Side-chain swaps in an antibody Fv against the CCDC93 N-terminal domain-containing protein

The starting design is an antibody Fv that rests both its chains on a patch of helices and loops in the target, a CCDC93 N-terminal domain-containing protein from Protostomia. All structures and binding effects described here are computed, not measured in a laboratory.

Target sequence: DVKEDEDQNLKLQETIELLVASGFFRARIKGLSPFDKVVGGMVWCISVCSYDINVDLFFQENSTIGQKIALTEKIVNVLNLMKCPHRVDPHQIQGLDFIHIFPVVQWLVKKAIESRKDYEDENRSHALMHFNR

Starting design: VH: DVQLQESGPSLVKPSQTLSLTCSVTGDSISRGAWSWIRKFPGNRLEYMGYVYSSENLYYNPSLKSRISITRDTSKNQYYLDLNSVTTEDTATYYCANSSLQYWGQGTLVTVSA VL: DIVLTQSPATLSVTPGNSVSLSCRASQSVDYLLHWYQQKSHESPRLLIKFTSTRISGIPSRFSGSGSGTDFTLSINSVETEDFGMYFCQQLMGDNITFGGGTKLEIK

Predicted structure:
């Protein structure tokens, strides 16, 4: 379906741009799959915002379908604990439904940027960009 | 509630293409991945593959040369095409979401001369 | 492919008694194993995801345990509605596979 693929690809590009702006520079890597760019970015943003959540989010590139299902279920649980106002289901993330993922990423990026806006947050954010999760 | 319903022929001749449709209600198929699974006589289940988009799909390697899974978001349907069938492809075919929590009712397809 | 071997093939039980169904994997699937029930003329019904997490609405008499290569579905005090086929499924490998099933039938 050419029309839908174009709309989803546009939202993917917008999502990548937001993740890069948040400091997740791996979203630029040419050979990284869309799942790994976006879901890796979501996990990264969560780690910047909510280091005290008692759910271990382990992201691995090139994961199997079962590993993707397990991680996306944990991500949705964490988003609920963070009180994200945008609903997303695990299968929407698994299926790369960027139209519905984008508002979630937009919200996460905003939260991550707010955590780093002042002098202390900028210093801490710079350290976190060296992937000390 | 997400509901899935298989439709298509119940009888297919050897060497032809088996074509099935899954109609989804209660969710948009553009949101997620959608699977086909089959159950052979004797209760053996086989995962056939899934589709998210034209670039994000997976086919069971044992079927890879013969299987195609496609979708039509305007009709909220996705499809199974299995080429060059033999009597060994006789099975009940199910559509399901990617986590295999929501399943269709299944449709029996017999491959017979 | 990861092969899942379920035993026994058939298990006869009097309602009220407890049973355990075995699923053994040919290589480690970590905890990425699900259990399904399928009654006659019905689609498979997911009971337990990820070894031990019971799906909402599934009675507490169903529980799952195990890790790696050896997994068990336990049914305490079997009820008449529990008779049917039970399948395990792994999601660790590149290819999703199912076990051959255990038929639970009335003794």
């Amino acid at each position: 379906d050419v029309k839908e693929d174009e709309d989803q690809n546009l939202k993917l590009q917008e999502t990548i741009e937001l993740l890069v702006a948040s400091g997740f520079f791996r979203a630029r890597i040419k050979g990284l799959s869309p799942f790994d760019k976006v879901v890796g970015g979501m996990v990264w943003c969560i780690s910047v915002c909510s280091y005290d959540i008692n759910v271990d989010l382990f992201f691995q590139e090139n994961s199997t379908i079962g590993q993707k299902i397990a991680l996306t279920e944990k991500i949705v649980n964490v988003l609920n604990l963070m009180k994200c106002p945008h609903r997303v289901d695990p299968h929407q993330i698994q299926g790369l439904d960027f139209i519905h993922i984008f508002p979630v990423v937009q919200w996460l990026v905003k939260k991550a940027i707010e955590s780093r806006k002042d002098y202390e947050d900028e210093n801490r954010s710079h350290a976190l960009m060296h992937f000390n999760r | 509630d997400v509901q899935l319903q298989e439709s298509g022929p119940s009888l297919v001749k050897p060497s032809q293409t088996l074509s099935l449709t899954c109609s989804v209600t209660g969710d948009s198929i553009s949101r997620g991945a959608w699977s086909w699974i089959r159950k052979f006589p004797g209760n053996r289940l086989e995962y056939m593959g899934y589709v998210y988009s034209s670039e994000n799909l997976y086919y069971n390697p044992s079927l890879k040369s013969r299987i195609s899974i496609t979708r039509d978001t305007s009709k909220n349907q996705y499809y199974l095409d299995l080429n060059s069938v033999t009597t060994e492809d006789t099975a009940t075919y199910y559509c399901a979401n990617s986590s295999l929590q929501y399943w269709g009712q299944g449709t029996l397809v017999t491959v017979s001369a | 492919d990861i092969v899942l071997t379920q035993s026994p093939a058939t298990l006869s039980v009097t309602p009220g008694n407890s049973v355990s169904l075995s699923c053994r994997a040919s290589q480690s699937v970590d905890y990425l194993l699900h259990w399904y029930q399928q009654k006659s003329h019905e689609s498979p019904r997911l009971l337990i995801k990820f070894t031990s997490t019971r799906i909402s609405g599934i009675p507490s008499r169903f529980s799952g345990s195990g890790s790696g290569t050896d997994f068990t579905l336990s049914i305490n005090s079997v009820e008449t509605e529990d008779f049917g086929m039970y399948f395990c499924q792994q999601l660790m490998g590149d290819n999703i596979t199912f076990g051959g099933g255990t038929k639970l039938e009335i003794k």

Numbering runs sequentially along each chain. Heavy-chain Y50 and light-chain I96 meet target I65, and the light chain's third binding loop, CDR-L3, lies along target T64 and G66. Light-chain F50 covers target I69 and A70, while light-chain K49 pairs with target E73. Heavy-chain R31, Y52 and S98 engage a second stretch, from target Q92 to D97. Each mutant is built from and compared with the best design so far, the incumbent.

The first mutant swaps G to Y at heavy-chain position 32 and L to T at light-chain position 32. Think of the pair as a large downgrade to predicted binding. The glycine grazes target H91 and G95, and the leucine grazes target G66, Q67 and A70. The mutant cannot be placed reliably, so crowding by the ring and loss of nonpolar surface are only possibilities.

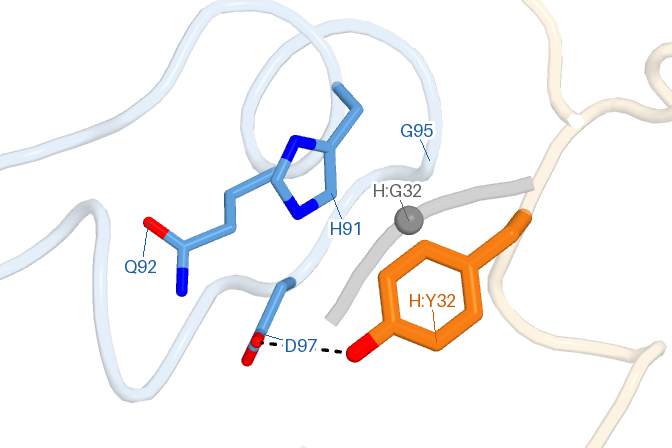
G to Y at heavy-chain position 32, with the old residue gray, the new one orange, and target H91, Q92, G95 and D97 blue. These views use one predicted model apiece and draw its polar contacts as dashes; a bond that most other predictions lack is treated as absent in the text.

The next mutant combines G to E at heavy-chain position 32 with L to T at light-chain position 32. In summary, predicted binding moves sharply downward. Again no dependable pose emerges. The shared threonine is a suspect, but neither swap is tested alone.

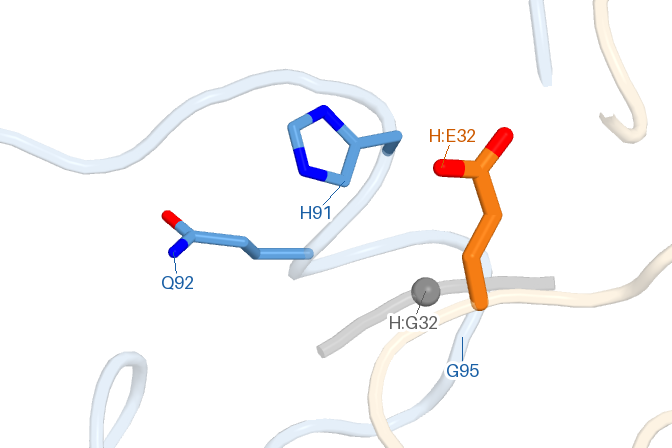
G to E at heavy-chain position 32, near target H91, Q92 and G95.

Now take R to N at heavy-chain position 31 and M to K at light-chain position 92. The expectation is that binding stays about the same. Arginine's packing against target Q92 and D97 gives way to glancing contacts. The lysine keeps methionine's hydrogen bond to target T64, which uses the binder's backbone. The starting design remains the incumbent.

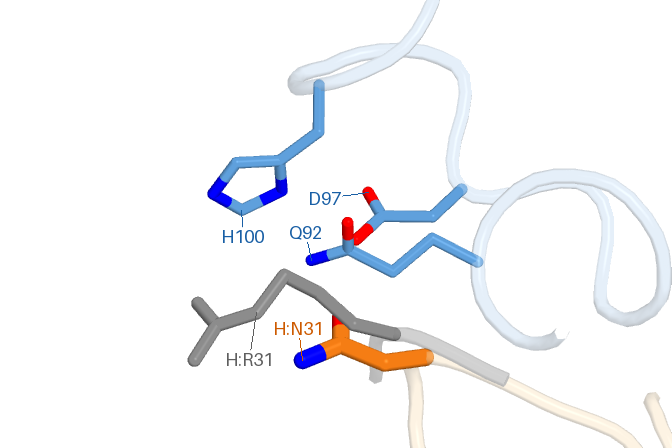
R to N at heavy-chain position 31, with target Q92, D97 and H100.

Think of D to R at heavy-chain position 27, with D to F at light-chain position 94, as neutral for predicted binding. The arginine reaches target H91, where aspartate had no steady partner, and the phenylalanine firms up a faint contact with target T64. Added contacts need not bring added benefit, and neither swap is kept.

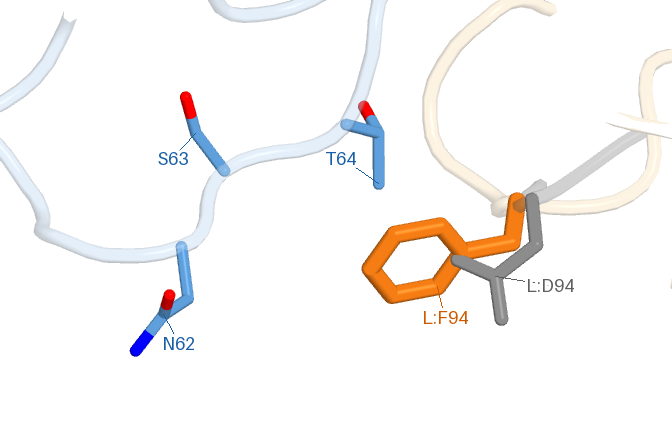
D to F at light-chain position 94, beside target N62, S63 and T64.

For D to S at heavy-chain position 27 and Y to R at heavy-chain position 52, the predicted direction of binding is steeply downward. The aspartate has no lasting contact, whereas the CDR-H2 tyrosine lies against target Q94 and G95 and hydrogen-bonds to the Q94 backbone. Losing the ring is the likelier cause, though the mutant's placement is uncertain.

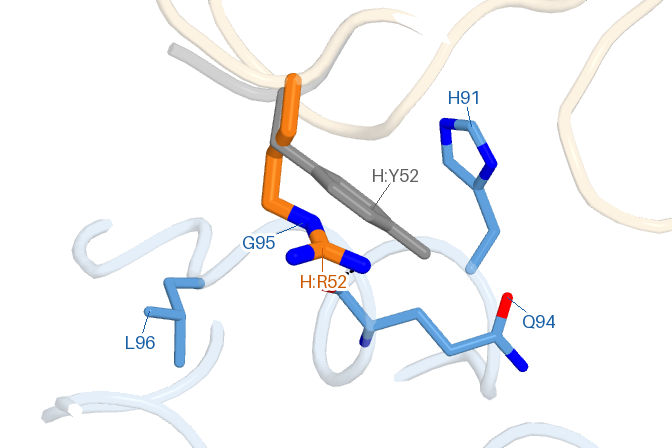
Y to R at heavy-chain position 52, with target H91, Q94, G95 and L96.

Another mutant carries D to P at heavy-chain position 27 and Y to K at heavy-chain position 52. The forecast is much weaker binding. There is no trustworthy pose to inspect, but the result again suggests that a flexible, positive side chain cannot replace the flat ring.

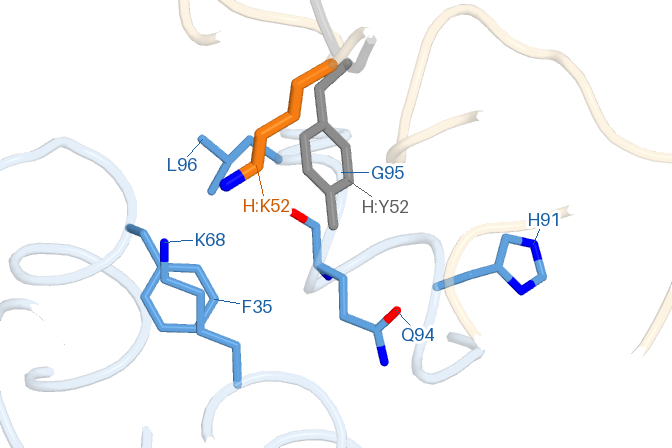
Y to K at heavy-chain position 52, laid onto the incumbent's pose near target H91, Q94, G95 and L96.

Consider G to N at heavy-chain position 32 and S to D at heavy-chain position 99. Together they count as an upgrade to predicted binding. The asparagine, in CDR-H1, packs against target H91, which glycine only brushed. In CDR-H3, the serine skimmed target I69, while the aspartate sits near the like charge of target E73. The new packing may outweigh that repulsion, but the swaps cannot be credited separately. This mutant becomes the incumbent.

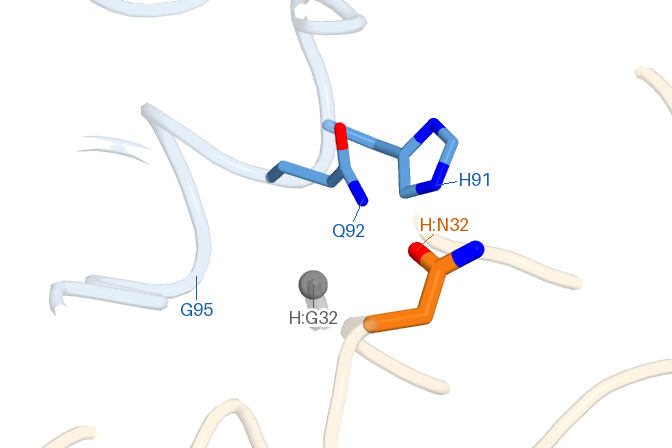
G to N at heavy-chain position 32, with target H91, Q92 and G95.

With S to M at heavy-chain position 98 and K to R at light-chain position 49, predicted binding moves sharply upward. The serine hardly reaches target Q94 in the incumbent, whereas methionine settles against target I65, a good nonpolar match. The framework arginine preserves the salt bridge to target E73 with a broader charged group. Elsewhere, heavy-chain R31 gains a salt bridge to target D89. Both swaps are carried forward.

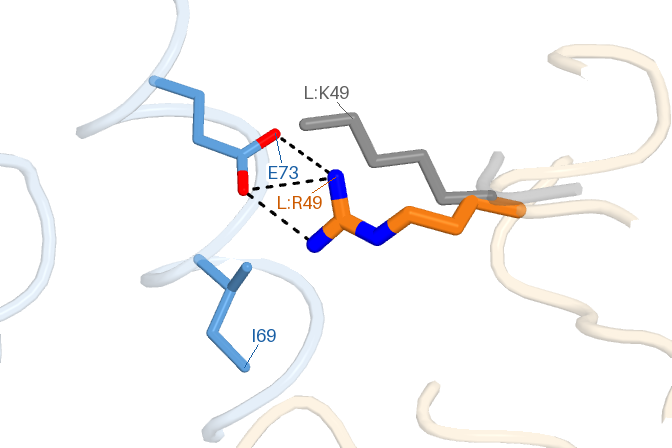
K to R at light-chain position 49, with target I69 and E73.

Next come A to G at heavy-chain position 33 and Q to D at heavy-chain position 101. The expectation is that they strengthen binding. Neither position holds a steady target contact before or after, so direct contacts do not explain the gain. Heavy-chain M98 now meets target I69, perhaps through a shift in the loops. This mutant takes over as the incumbent.

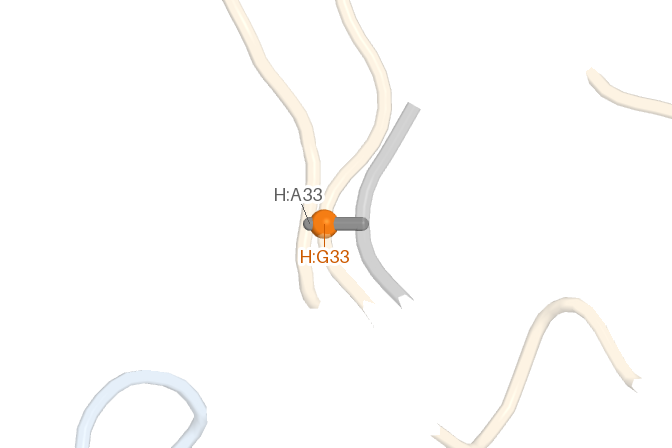
A to G at heavy-chain position 33, with no target residue close enough to draw.

Think of N to S at heavy-chain position 32, with R to T at light-chain position 49, as a large predicted downgrade. Serine loosens the contact with target H91, and the short, uncharged threonine gives up the salt bridge to target E73. The heavy chain also loses its bridge to target D89 and its packing on target I69.

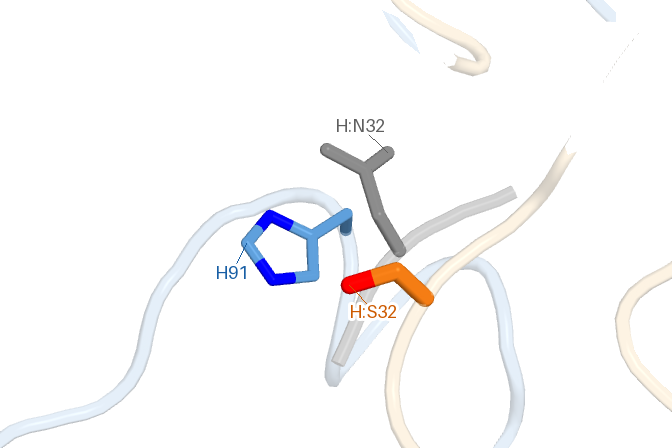
N to S at heavy-chain position 32, beside target H91.

For N to G at heavy-chain position 32 and M to F at light-chain position 92, predicted binding shows no clear movement. Glycine retains little contact with target H91, and phenylalanine keeps the backbone bond to target T64 but loses packing on target Q67. Unless the swaps offset each other, the asparagine is dispensable, which points to light-chain R49 as the greater loss in the previous mutant. The incumbent stays.

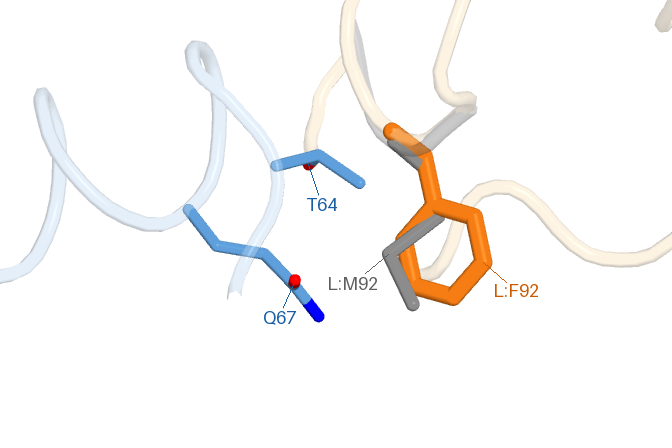
M to F at light-chain position 92, with target T64 and Q67.

Swapping R to N at heavy-chain position 31 and F to V at light-chain position 50 is expected to weaken binding greatly. Asparagine cannot keep the salt bridge to target D89, and valine, in CDR-L2, loses the ring's contact with target A70. The same asparagine was tolerated earlier, which casts suspicion on valine, although the bridge had not yet formed then.

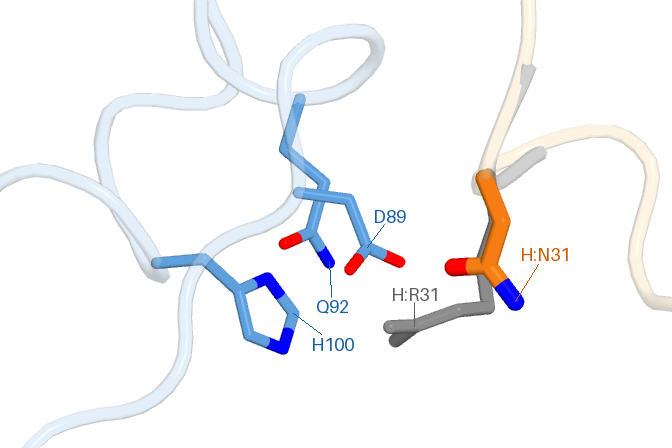
R to N at heavy-chain position 31, with target D89, Q92 and H100.

Regard Y to L at heavy-chain position 52, with N to Y at heavy-chain position 56, as a major downgrade to modelled binding. Leucine only skims target Q94 and G95, and the hydrogen bonds from both old side chains to Q94 disappear. The new tyrosine leans on target L96, apparently too little compensation.

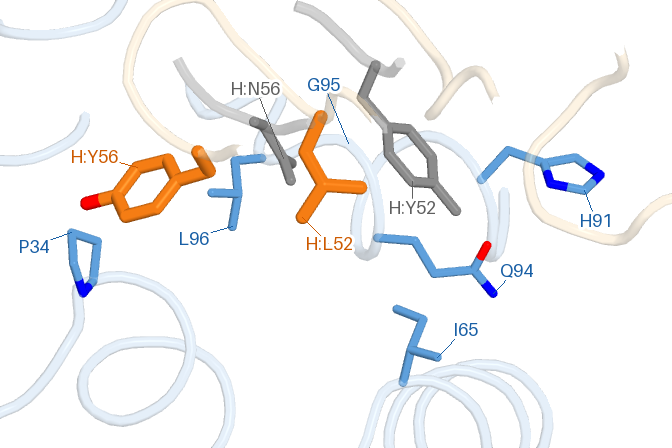
Y to L at heavy-chain position 52 and N to Y at heavy-chain position 56, near target Q94, G95 and L96.

With N to V at heavy-chain position 56 and L to I at light-chain position 91, the predicted direction is downward. Isoleucine preserves leucine's packing and backbone hydrogen bond at target G66. Valine has no polar side-chain group to bond with the backbone of target Q94, making it the more plausible cause.

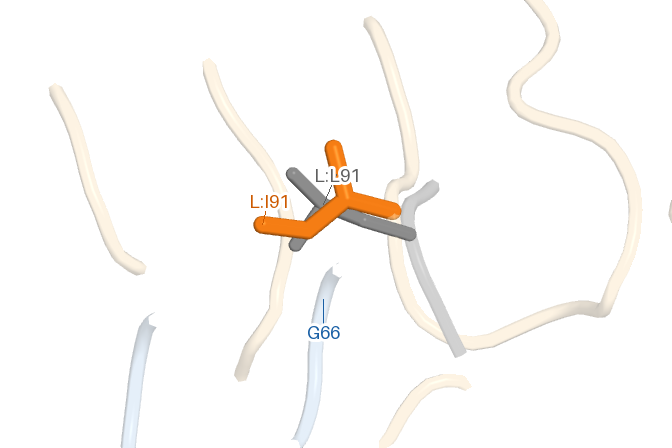
L to I at light-chain position 91, beside target G66.

Now take Y to Q at heavy-chain position 52 and R to K at light-chain position 49. The forecast is far weaker binding. Lysine still pairs with target E73, and glutamine bonds to the backbone of target Q94, but the ring's packing is gone and heavy-chain N56 loses its own bond there. A hydrogen bond alone seems unable to replace the tyrosine, though the lysine may contribute to the drop.

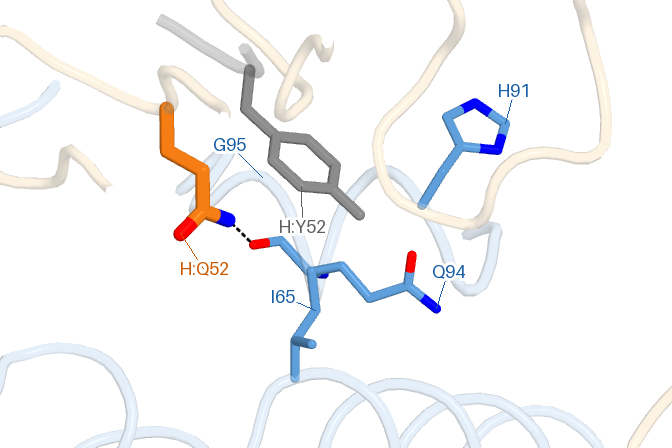
Y to Q at heavy-chain position 52, with target I65, H91, Q94 and G95.

Think of L to V at light-chain position 32, with G to P at light-chain position 93, as a large downgrade to predicted binding. The leucine rests on target Q67, and the glycine lies at the edge of target T64. No reliable pose results. Valine may be too short, or proline may distort the CDR-L3 backbone.

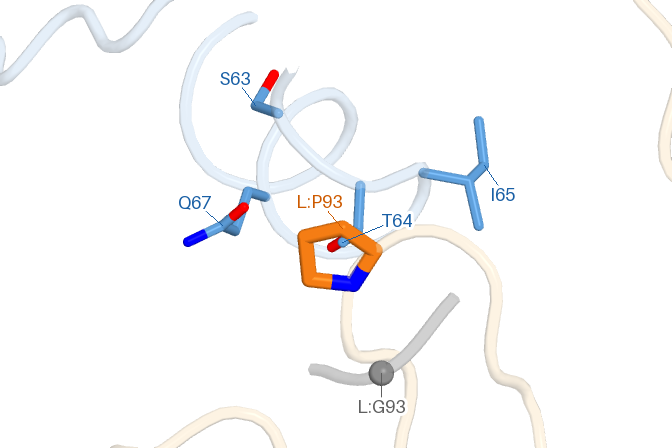
G to P at light-chain position 93, laid onto the incumbent's pose near target S63, T64, I65 and Q67.

The best design overall carries heavy-chain N32, G33, M98, D99 and D101 with light-chain R49. It is predicted to bind far better than the start, and its interface is modelled with confidence.

Final design: VH: DVQLQESGPSLVKPSQTLSLTCSVTGDSISRNGWSWIRKFPGNRLEYMGYVYSSENLYYNPSLKSRISITRDTSKNQYYLDLNSVTTEDTATYYCANMDLDYWGQGTLVTVSA VL: DIVLTQSPATLSVTPGNSVSLSCRASQSVDYLLHWYQQKSHESPRLLIRFTSTRISGIPSRFSGSGSGTDFTLSINSVETEDFGMYFCQQLMGDNITFGGGTKLEIK

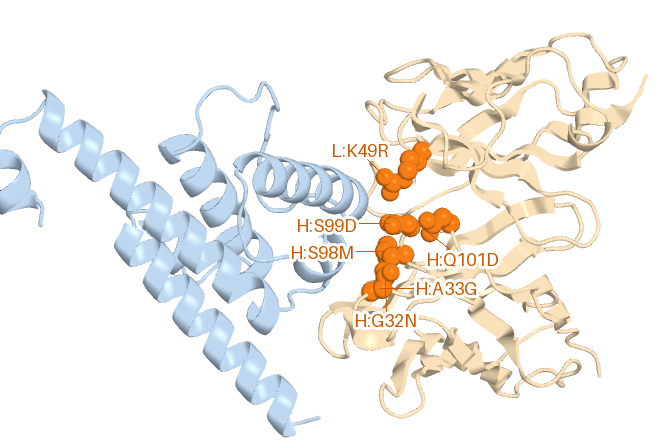
The final complex, with the target pale blue, the binder pale orange and side chains that differ from the start as orange spheres.

Against this target, the predictions favor nonpolar cover for the helix from I65 to A70, supplied by heavy-chain Y50 and M98 and light-chain L32, F50 and I96. They favor an aromatic ring at heavy-chain position 52 and a hydrogen-bonding side chain at heavy-chain position 56, both facing target Q94. Long positive side chains at light-chain position 49 and heavy-chain position 31 suit target E73 and D89, while heavy-chain N32 and D99 give target H91 polar partners. Light-chain positions 91 and 92 hydrogen-bond through their backbones and appear more tolerant. Since every swap was tested in a pair, the cautions are inferences: avoid removing the rings at heavy-chain position 52 and light-chain position 50, shortening light-chain L32, neutralizing light-chain R49, or placing proline at light-chain position 93.